Interviewer: The target is a phasin protein from Ferrimonas, or possibly one domain of it: MLNDMKQQFEDGLQRTIDNQVKLSEMNIKFATEAASRNSDYLTDIVKSSTEASKSLAECKTPMQLLDKQTELATELRTKAEAYVKANVDALTSFTQSLSDLSTAAWQVPAAPAAPRRKTKGAE

The starting design is a 64-residue minibinder: SIAEIFQSFQFAILSSGLDSDEATEAYLKALKEVREEVEKDDDDDPESVFIKTLQLFKKFAKKQ

Here is the predicted structure of the unmutated complex.
């Protein structure tokens, strides 16, 4: 009886610890991947801008300059749209993982089935 | 100097507070308006056009 309650408490504590560890791992993964995406995006922007800078220096007419800048801005817009989409997809996946963790936690007994004093007759 | 103007443009983008989508939209809008002006005036030089584009970008970046 006392050992059963002690075991149920230890099992609940272990599940709580496991869920906290998993949640921490999910947060770290999400943040790490977000930082990597941001770094890759900024690197790509710098590469595109550097290449454009060389092309801009070669322009002889205002129209050539405007055409090259329009190409750059259009390219940057496409990259920005892809970056936003990747961020949204990652957030959606992270939110789904949080939902899955929450659902699994509810399917585990949350508290020991400590007897409330339903045995009024025993007394 | 095109390089100096481009550097000023990059700084303006970074200091604007716009996210990537807002910044590229403001840039494209500025380019469209300068192109329309250039089509009406055939005596502009590339540096002058670039400076006008920067000025319009700054104006659009301050939108509410």
């Amino acid at each position: 009886m006392l050992n059963d309650m002690k075991q149920q408490f230890e099992d609940g504590l272990q599940r709580t610890i496991d869920n906290q560890v998993k949640l921490s791992e999910m947060n770290i993964k999400f943040a790490t991947e977000a930082a990597s995406r941001n770094s890759d995006y900024l690197t790509d922007i710098v590469k595109s801008s550097t290449e454009a800078s060389k092309s801009l220096a070669e322009c002889k007419t205002p129209m050539q300059l405007l055409d090259k800048q329009t190409e750059l801005a259009t390219e940057l817009r496409t990259k920005a749209e892809a970056y936003v989409k990747a961020n949204v997809d990652a957030l959606t996946s992270f939110t789904q993982s949080l939902s899955d963790l929450s659902t699994a936690a509810w399917q585990v007994p949350a508290a020991p089935a400590a007897p409330r004093r339903k045995t009024k007759g025993a007394e | 100097s095109i390089a100096e103007i481009f550097q000023s443009f990059q700084f303006a983008i970074l200091s604007s507070g716009l996210d990537s989508d807002e910044a590229t939209e403001a840039y494209l809008k500025a380019l469209k308006e300068v192109r329309e002006e250039v089509e009406k005036d055939d005596d502009d030089d590339p540096e002058s056009v670039f400076i006008k584009t920067l000025q319009l970008f700054k104006k659009f970046a301050k939108k509410q």

How does it sit?

Designer: Its three helices lie against a mostly helical site. Helix 1 puts Ile2 and Phe6 on the target's Leu56. Helix 2 runs along the target from Ala80 to Met63, with salt bridges to Arg77 and Asp67, and helix 3 covers the target's Pro62, Leu65 and Leu66. All structures and binding effects here are computed, and none has been tested experimentally.

Interviewer: The first round makes F9W and E25A. Phe9, in helix 1, grazes the target's Gln69, and Glu25, in helix 2, forms the salt bridge to Arg77. Gain or loss?

Designer: A large predicted loss, with no reliable bound structure. Alanine cannot pair with arginine, and tryptophan may be too bulky, but either edit could be responsible.

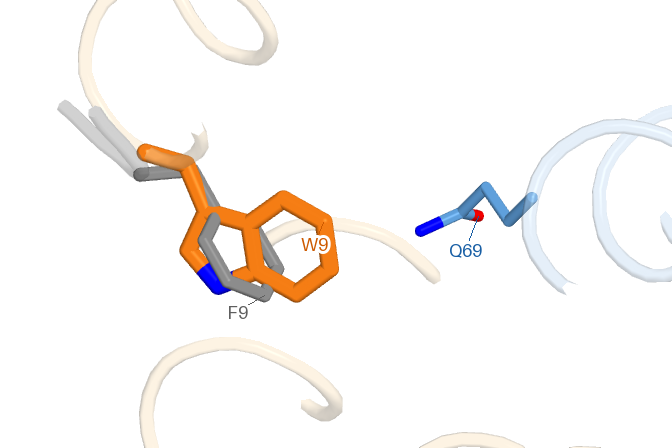
F9W beside the target's Gln69, with the old side chain gray, the new one orange and target residues blue. Here and below, any dashes link polar atoms that lie close in one sampled model; the discussion ignores those that don't recur across predictions.

Interviewer: Are Q10L and Y27H worth making? Gln10 brushes the target's Ser49, while Tyr27, in helix 2, hydrogen-bonds to Gln69 and rests on Ala73.

Designer: Probably not; predicted binding falls sharply, and the placement becomes uncertain. Histidine is shorter than tyrosine and may not reach Gln69, though Q10L could also contribute.

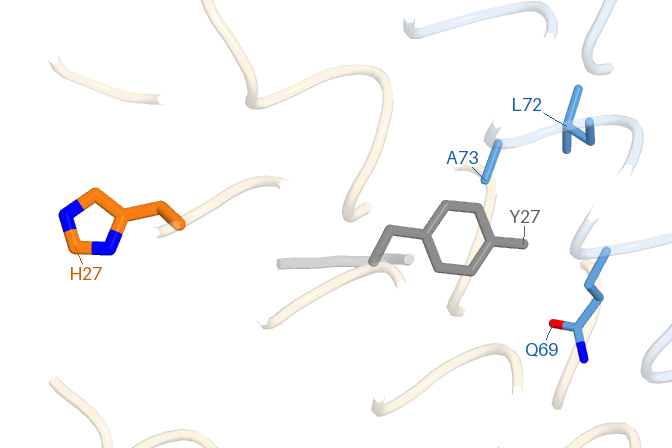
Y27H overlaid on the earlier pose, with the target's Gln69, Leu72 and Ala73.

Interviewer: What's the verdict on A3P with E25D? Ala3, near the start of helix 1, has no consistent contact, and Glu25 pairs with the target's Arg77.

Designer: Favorable: stronger predicted binding, so this becomes the current lead. Asp25 keeps the salt bridge on a shorter side chain, and Pro3, which a helix's first turn can accommodate, meets the target's Ala57. The binder's Ile2 also reaches Ala57 and its Asp21 gains a backbone hydrogen bond to Arg77, although Ser20 loses its bond to the target's Tyr41. A snugger fit at both ends may explain the gain.

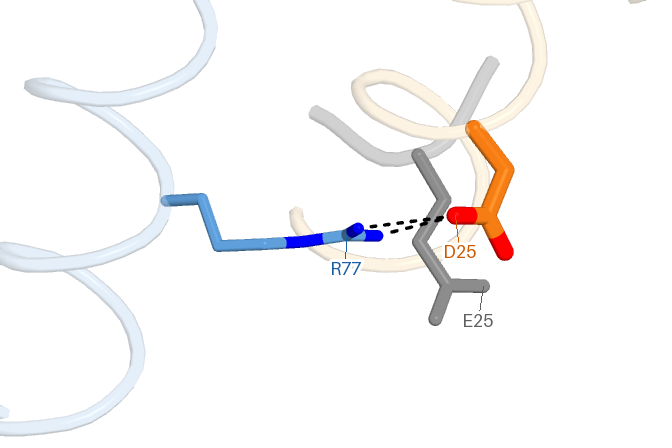
E25D beside the target's Arg77.

Interviewer: Would L31Y and F50E help or hurt? Leu31, in helix 2, touches the target's Leu66, Gln69 and Thr70; Phe50, in helix 3, touches Leu56, Leu65 and Gln69.

Designer: They are predicted to hurt badly, leaving no dependable complex. Glutamate would put a charge among leucines, which is usually costly, and tyrosine may crowd the target's helix.

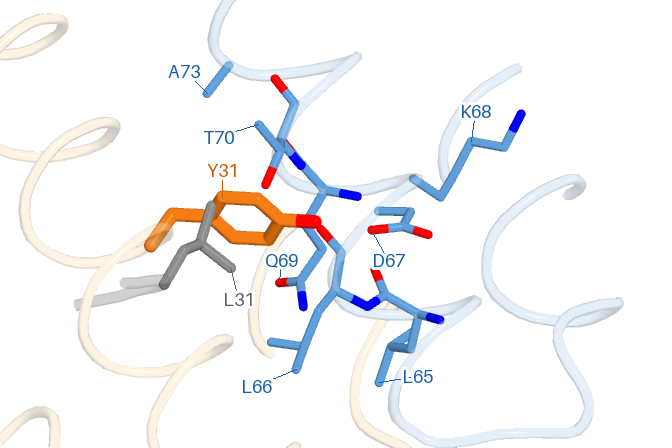
L31Y overlaid on the earlier pose, with the target's Leu66, Gln69 and Thr70.

Interviewer: How about F9L and R35V? Phe9 skims the target's Gln69, and Arg35, in helix 2, lies across Met63 and Leu66 and forms a salt bridge with Asp67.

Designer: Probably not worthwhile; a steep drop is expected, with no convincing pose. Arginine offers both a long carbon chain and a charged tip, and valine has neither the reach nor the charge. That may be the cause, but F9L comes with it.

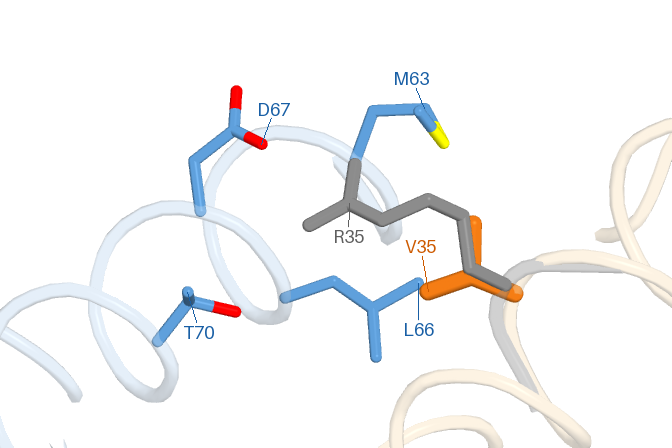
R35V overlaid on the earlier pose, with the target's Met63, Leu66, Asp67 and Thr70.

Interviewer: Your verdict on F6Y and F50I? Phe6 nestles among the target's Ser49, Ala52, Ser53, Leu56 and Leu72, and Phe50 also leans on Leu56.

Designer: Unfavorable: far weaker predicted binding, and the docking is unresolved. Tyrosine's hydroxyl may lack room or a partner in that hollow, and isoleucine, branched near the backbone, may fit poorly at position 50.

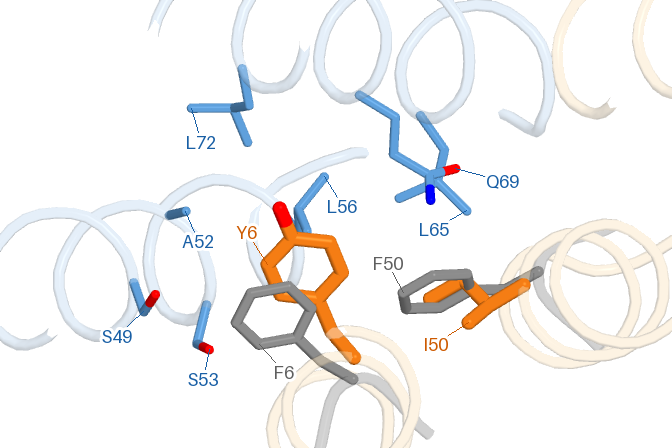
F6Y and F50I, with target residues including Ser53, Leu56, Leu65 and Leu72.

Interviewer: Gain or loss for I2L and D45S? Ile2 contacts the target's Leu56, Ala57 and Leu65, while Asp45, in a binder loop, grazes Pro62.

Designer: A large predicted loss. Ser45 still grazes Pro62, but Leu2 only skims Leu56 and Leu65. The binder's Pro3 leaves Ala57, and its Phe6 loses Ser49 and Ala52. Helix 1 seems to loosen, suggesting that shape matters at position 2, though the loop edit may contribute.

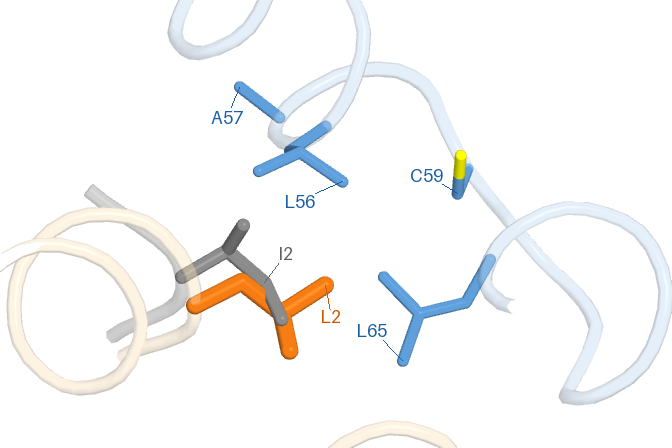
I2L with the target's Leu56, Ala57, Cys59 and Leu65.

Interviewer: Is F6Y worth pairing with F50Y? The two rings share the target's Leu56, with Phe6 also on Leu72 and Phe50 on Leu65.

Designer: Probably not; predicted binding plunges, and no trustworthy pose emerges. Both edits add a hydroxyl to largely nonpolar surroundings. F6Y is common to this loss and an earlier one, which makes it suspect without isolating it.

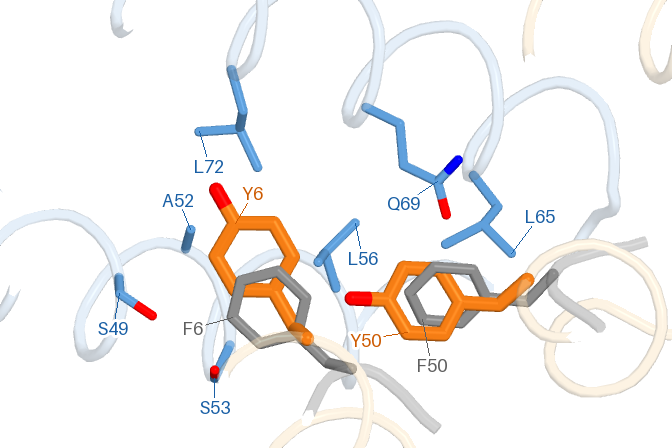
F6Y and F50Y, with target residues including Leu56, Leu65, Gln69 and Leu72.

Interviewer: What's the call on Y27L and L31E? Tyr27 hydrogen-bonds to the target's Gln69 and covers Ala73; Leu31 meets Leu66, Gln69 and Thr70.

Designer: Strongly unfavorable in the prediction, with no settled binding position. Leucine cannot make tyrosine's hydrogen bond, and glutamate may be repelled by the target's nearby Asp67.

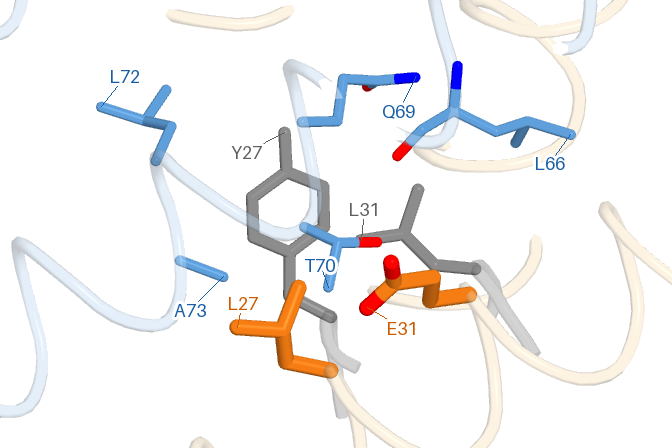
Y27L and L31E overlaid on the earlier pose, with the target's Leu66, Gln69, Thr70 and Ala73.

Interviewer: Next come D21V, T24A, V34T and F50M. Asp21 makes a salt bridge and a backbone hydrogen bond with the target's Arg77, which Thr24 also touches. Val34 meets Leu66, and Phe50 meets Leu56, Leu65 and Gln69. Gain or loss?

Designer: A predicted gain, and all four enter the current lead. Val21 now rests on the target's Ala80 and Glu81, Ala24 and Thr34 keep their positions' partners, and Met50 contacts just Leu65. The binder's Ser20 regains its bond to Tyr41, while Ile2 and Pro3 leave Ala57. Valine's new packing may pay off because Asp25 still pairs with Arg77, but no single edit can take the credit.

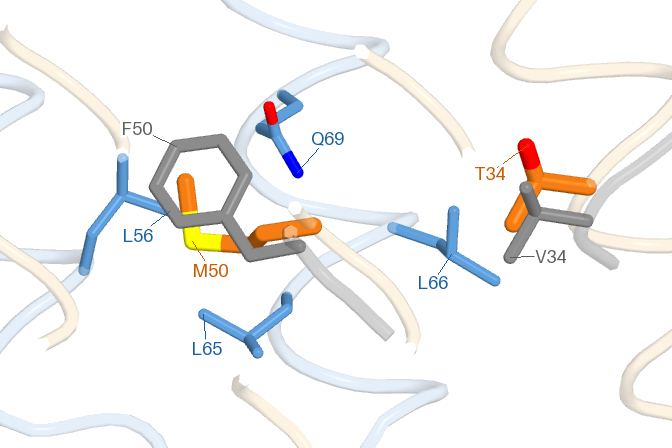
F50M and V34T, with the target's Leu56, Leu65, Leu66 and Gln69.

Interviewer: Are S20G and Q55N worth it? Ser20, in helix 2, hydrogen-bonds to the target's Tyr41 and touches Ala80. Gln55, in helix 3, has no lasting target contact.

Designer: Probably, yes. Binding is predicted to improve, and both join the current lead. Gly20 only brushes Tyr41 and Ala80, and Asn55 stays clear of the target. The contacts don't explain the gain, but the serine's hydrogen bond appears dispensable.

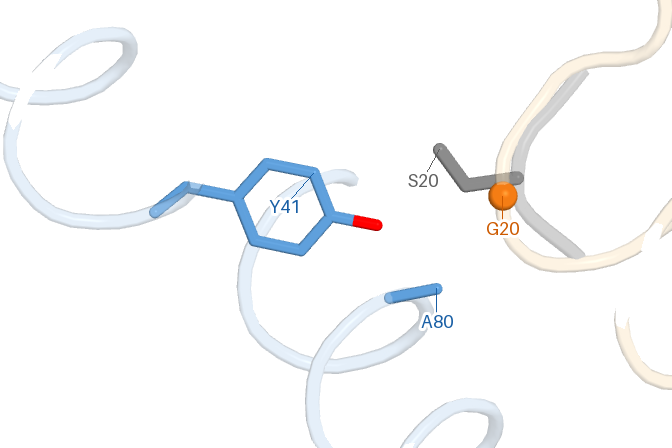
S20G with the target's Tyr41 and Ala80.

Interviewer: And the verdict on V38A with V49I? Both valines touch the target's Leu66, and Val49, in helix 3, also touches Pro62.

Designer: Indifferent: no real change is predicted, so the current lead stays. Ala38 loses its contact, while Ile49 keeps both partners. Either position 38 contributes little or the larger isoleucine compensates.

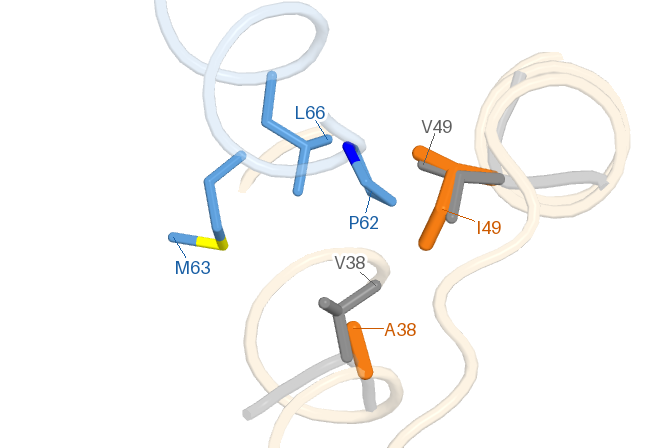
V49I and V38A, with the target's Pro62, Met63 and Leu66.

Interviewer: Would F6S, R35I, P46I and V49F be a gain or a loss? Phe6 fills the target's hollow by Leu56 and Leu72, and Arg35 bonds to Asp67 and Thr70. Pro46 sits on Pro62 and Leu65, and Val49 on Pro62 and Leu66.

Designer: A heavy predicted loss, without a credible complex. Serine would leave the hollow mostly empty, isoleucine cannot replace arginine's polar bonds, and the helix 3 edits add bulk. Any of these could be enough.

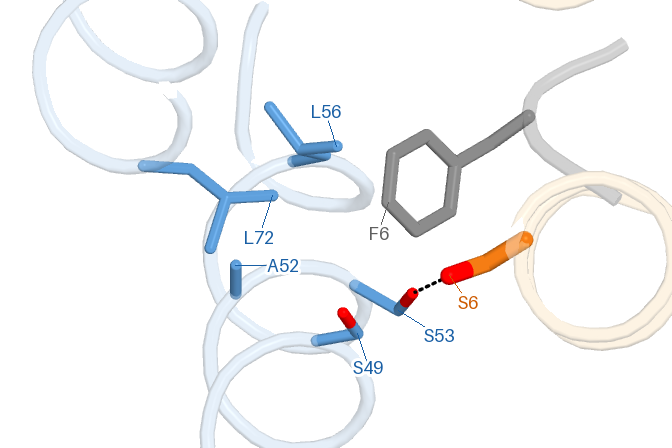
F6S with the target's Ser49, Ala52, Ser53, Leu56 and Leu72.

Interviewer: Is there a case for F6M and T53I? Phe6 contacts the target's Ser49, Ser53, Leu56 and Leu72, while the binder's Thr53 grazes Leu66.

Designer: Probably not; much weaker binding is expected, and the pose is unreliable. Methionine is hydrophobic but may not fill the hollow as a flat ring does. T53I could also disturb helix 3.

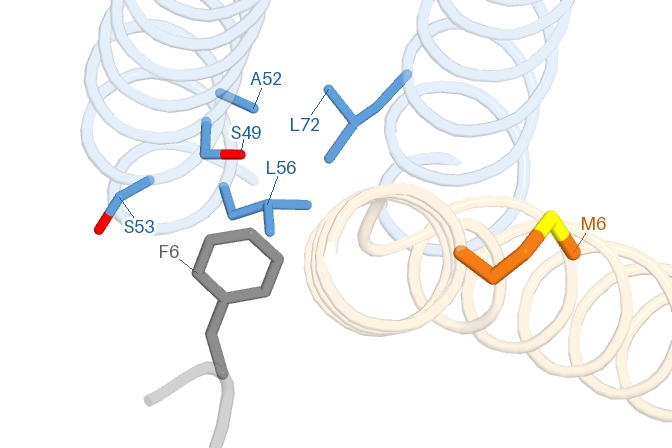
F6M overlaid on the earlier pose, with target residues including Ser53, Leu56 and Leu72.

Interviewer: How do you judge V21P, D25N, Y27M and V38L? Val21 touches the target's Ala80 and Glu81, Asp25 pairs with Arg77, Tyr27 holds Gln69 and Ala73, and Val38 meets Leu66.

Designer: Unfavorable: weaker predicted binding. Pro21 adds the target's Val84, and Leu38 shifts to Pro62 and Met63. But Asn25 makes only a hydrogen bond to Arg77, and Met27 loses Gln69 and just skims Ala73. The new packing probably cannot repay those losses.

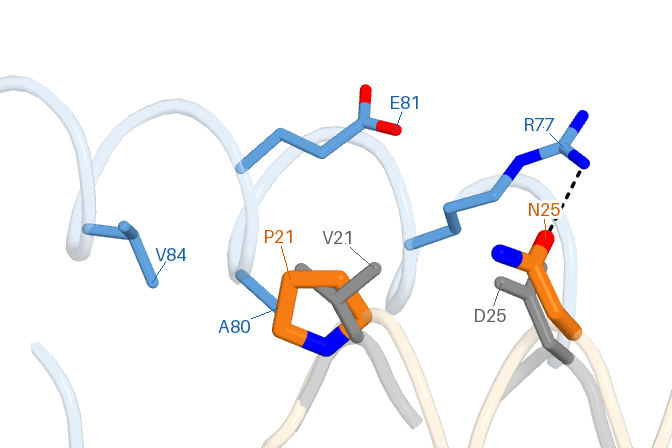
V21P and D25N, with the target's Arg77, Ala80, Glu81 and Val84.

Interviewer: Gain or loss with F9H, G20N, L28I and R35S? Phe9 brushes the target's Gln69, and Gly20 brushes Tyr41 and Ala80. Leu28 rests on Ala73, and Arg35 engages Met63, Leu66, Asp67 and Thr70.

Designer: A large predicted loss, with no clear placement. Losing arginine's reach and charge is a plausible cause. Yet every Phe9 replacement so far also accompanies a collapse, so that ring may matter, perhaps for the binder's own fold.

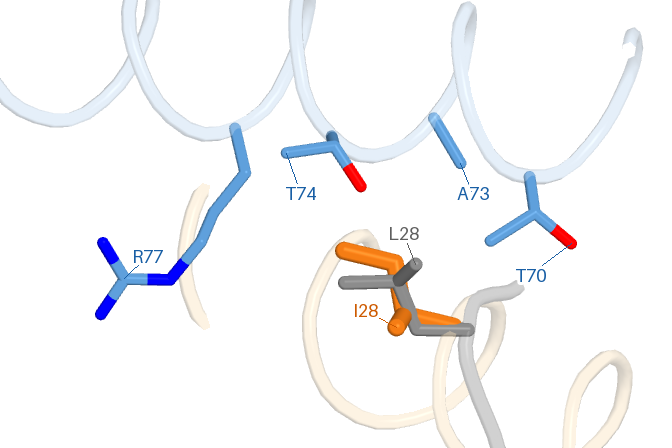
L28I with the target's Thr70, Ala73, Thr74 and Arg77.

Interviewer: Are L31S and M50L worth having? Leu31 lies against the target's Gln69 and Thr70, and Met50 against Leu65.

Designer: Not for binding; little change is expected, and the current lead stands. Ser31 hydrogen-bonds to Thr70, and Leu50 lightly touches Leu65 and Gln69. The binder's Tyr27 loses its bond to Gln69 but gains Leu72. These trades may cancel, and they suggest that tyrosine's ring matters more than its hydrogen bond.

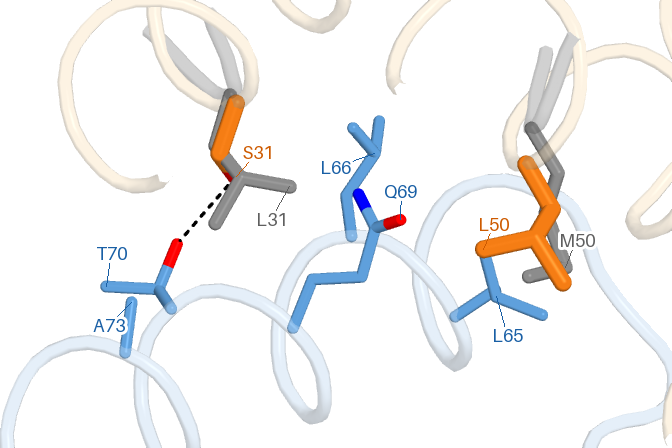
L31S and M50L, with target residues including Leu65, Gln69 and Thr70.

Interviewer: Which design comes out best?

Designer: The one carrying A3P, S20G, D21V, T24A, E25D, V34T, F50M and Q55N. It is predicted to bind far better than the start, with a confidently modelled interface: SIPEIFQSFQFAILSSGLDGVEAADAYLKALKETREEVEKDDDDDPESVMIKTLNLFKKFAKKQ

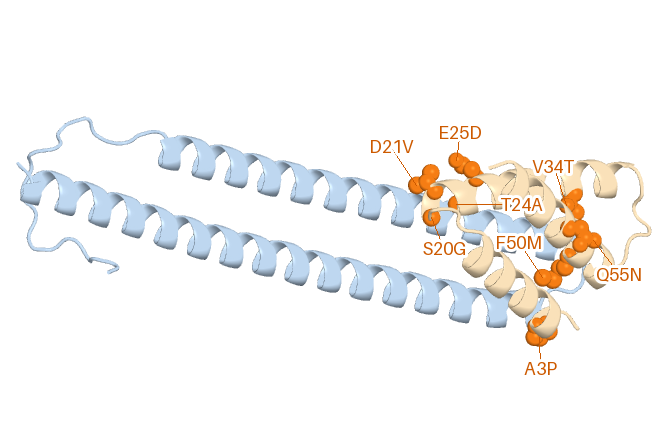
The final complex, with the target pale blue, the binder pale orange and side chains that differ from the start as orange spheres.

Interviewer: So what does this target want from a binder?

Designer: The predictions favor Ile2 and Phe6 against the target's patch around Leu56, Leu65 and Leu72. Along helix 2, they favor nonpolar packing from Val21 on Ala80, an acid at position 25 for Arg77, Tyr27's ring over Gln69 and Ala73, and Arg35 reaching across Leu66 to Asp67. In helix 3, they favor Pro46 and medium-sized hydrophobic residues at positions 49 and 50 over the target's Pro62, Leu65 and Leu66.

There seems to be room for small side chains at binder positions 20, 24, 31 and 38. The predictions discourage replacing Phe6, Phe9, Tyr27 or Arg35, neutralizing position 25, or putting glutamate or tyrosine at 31 or 50. Since every edit comes with others, these preferences remain inferences.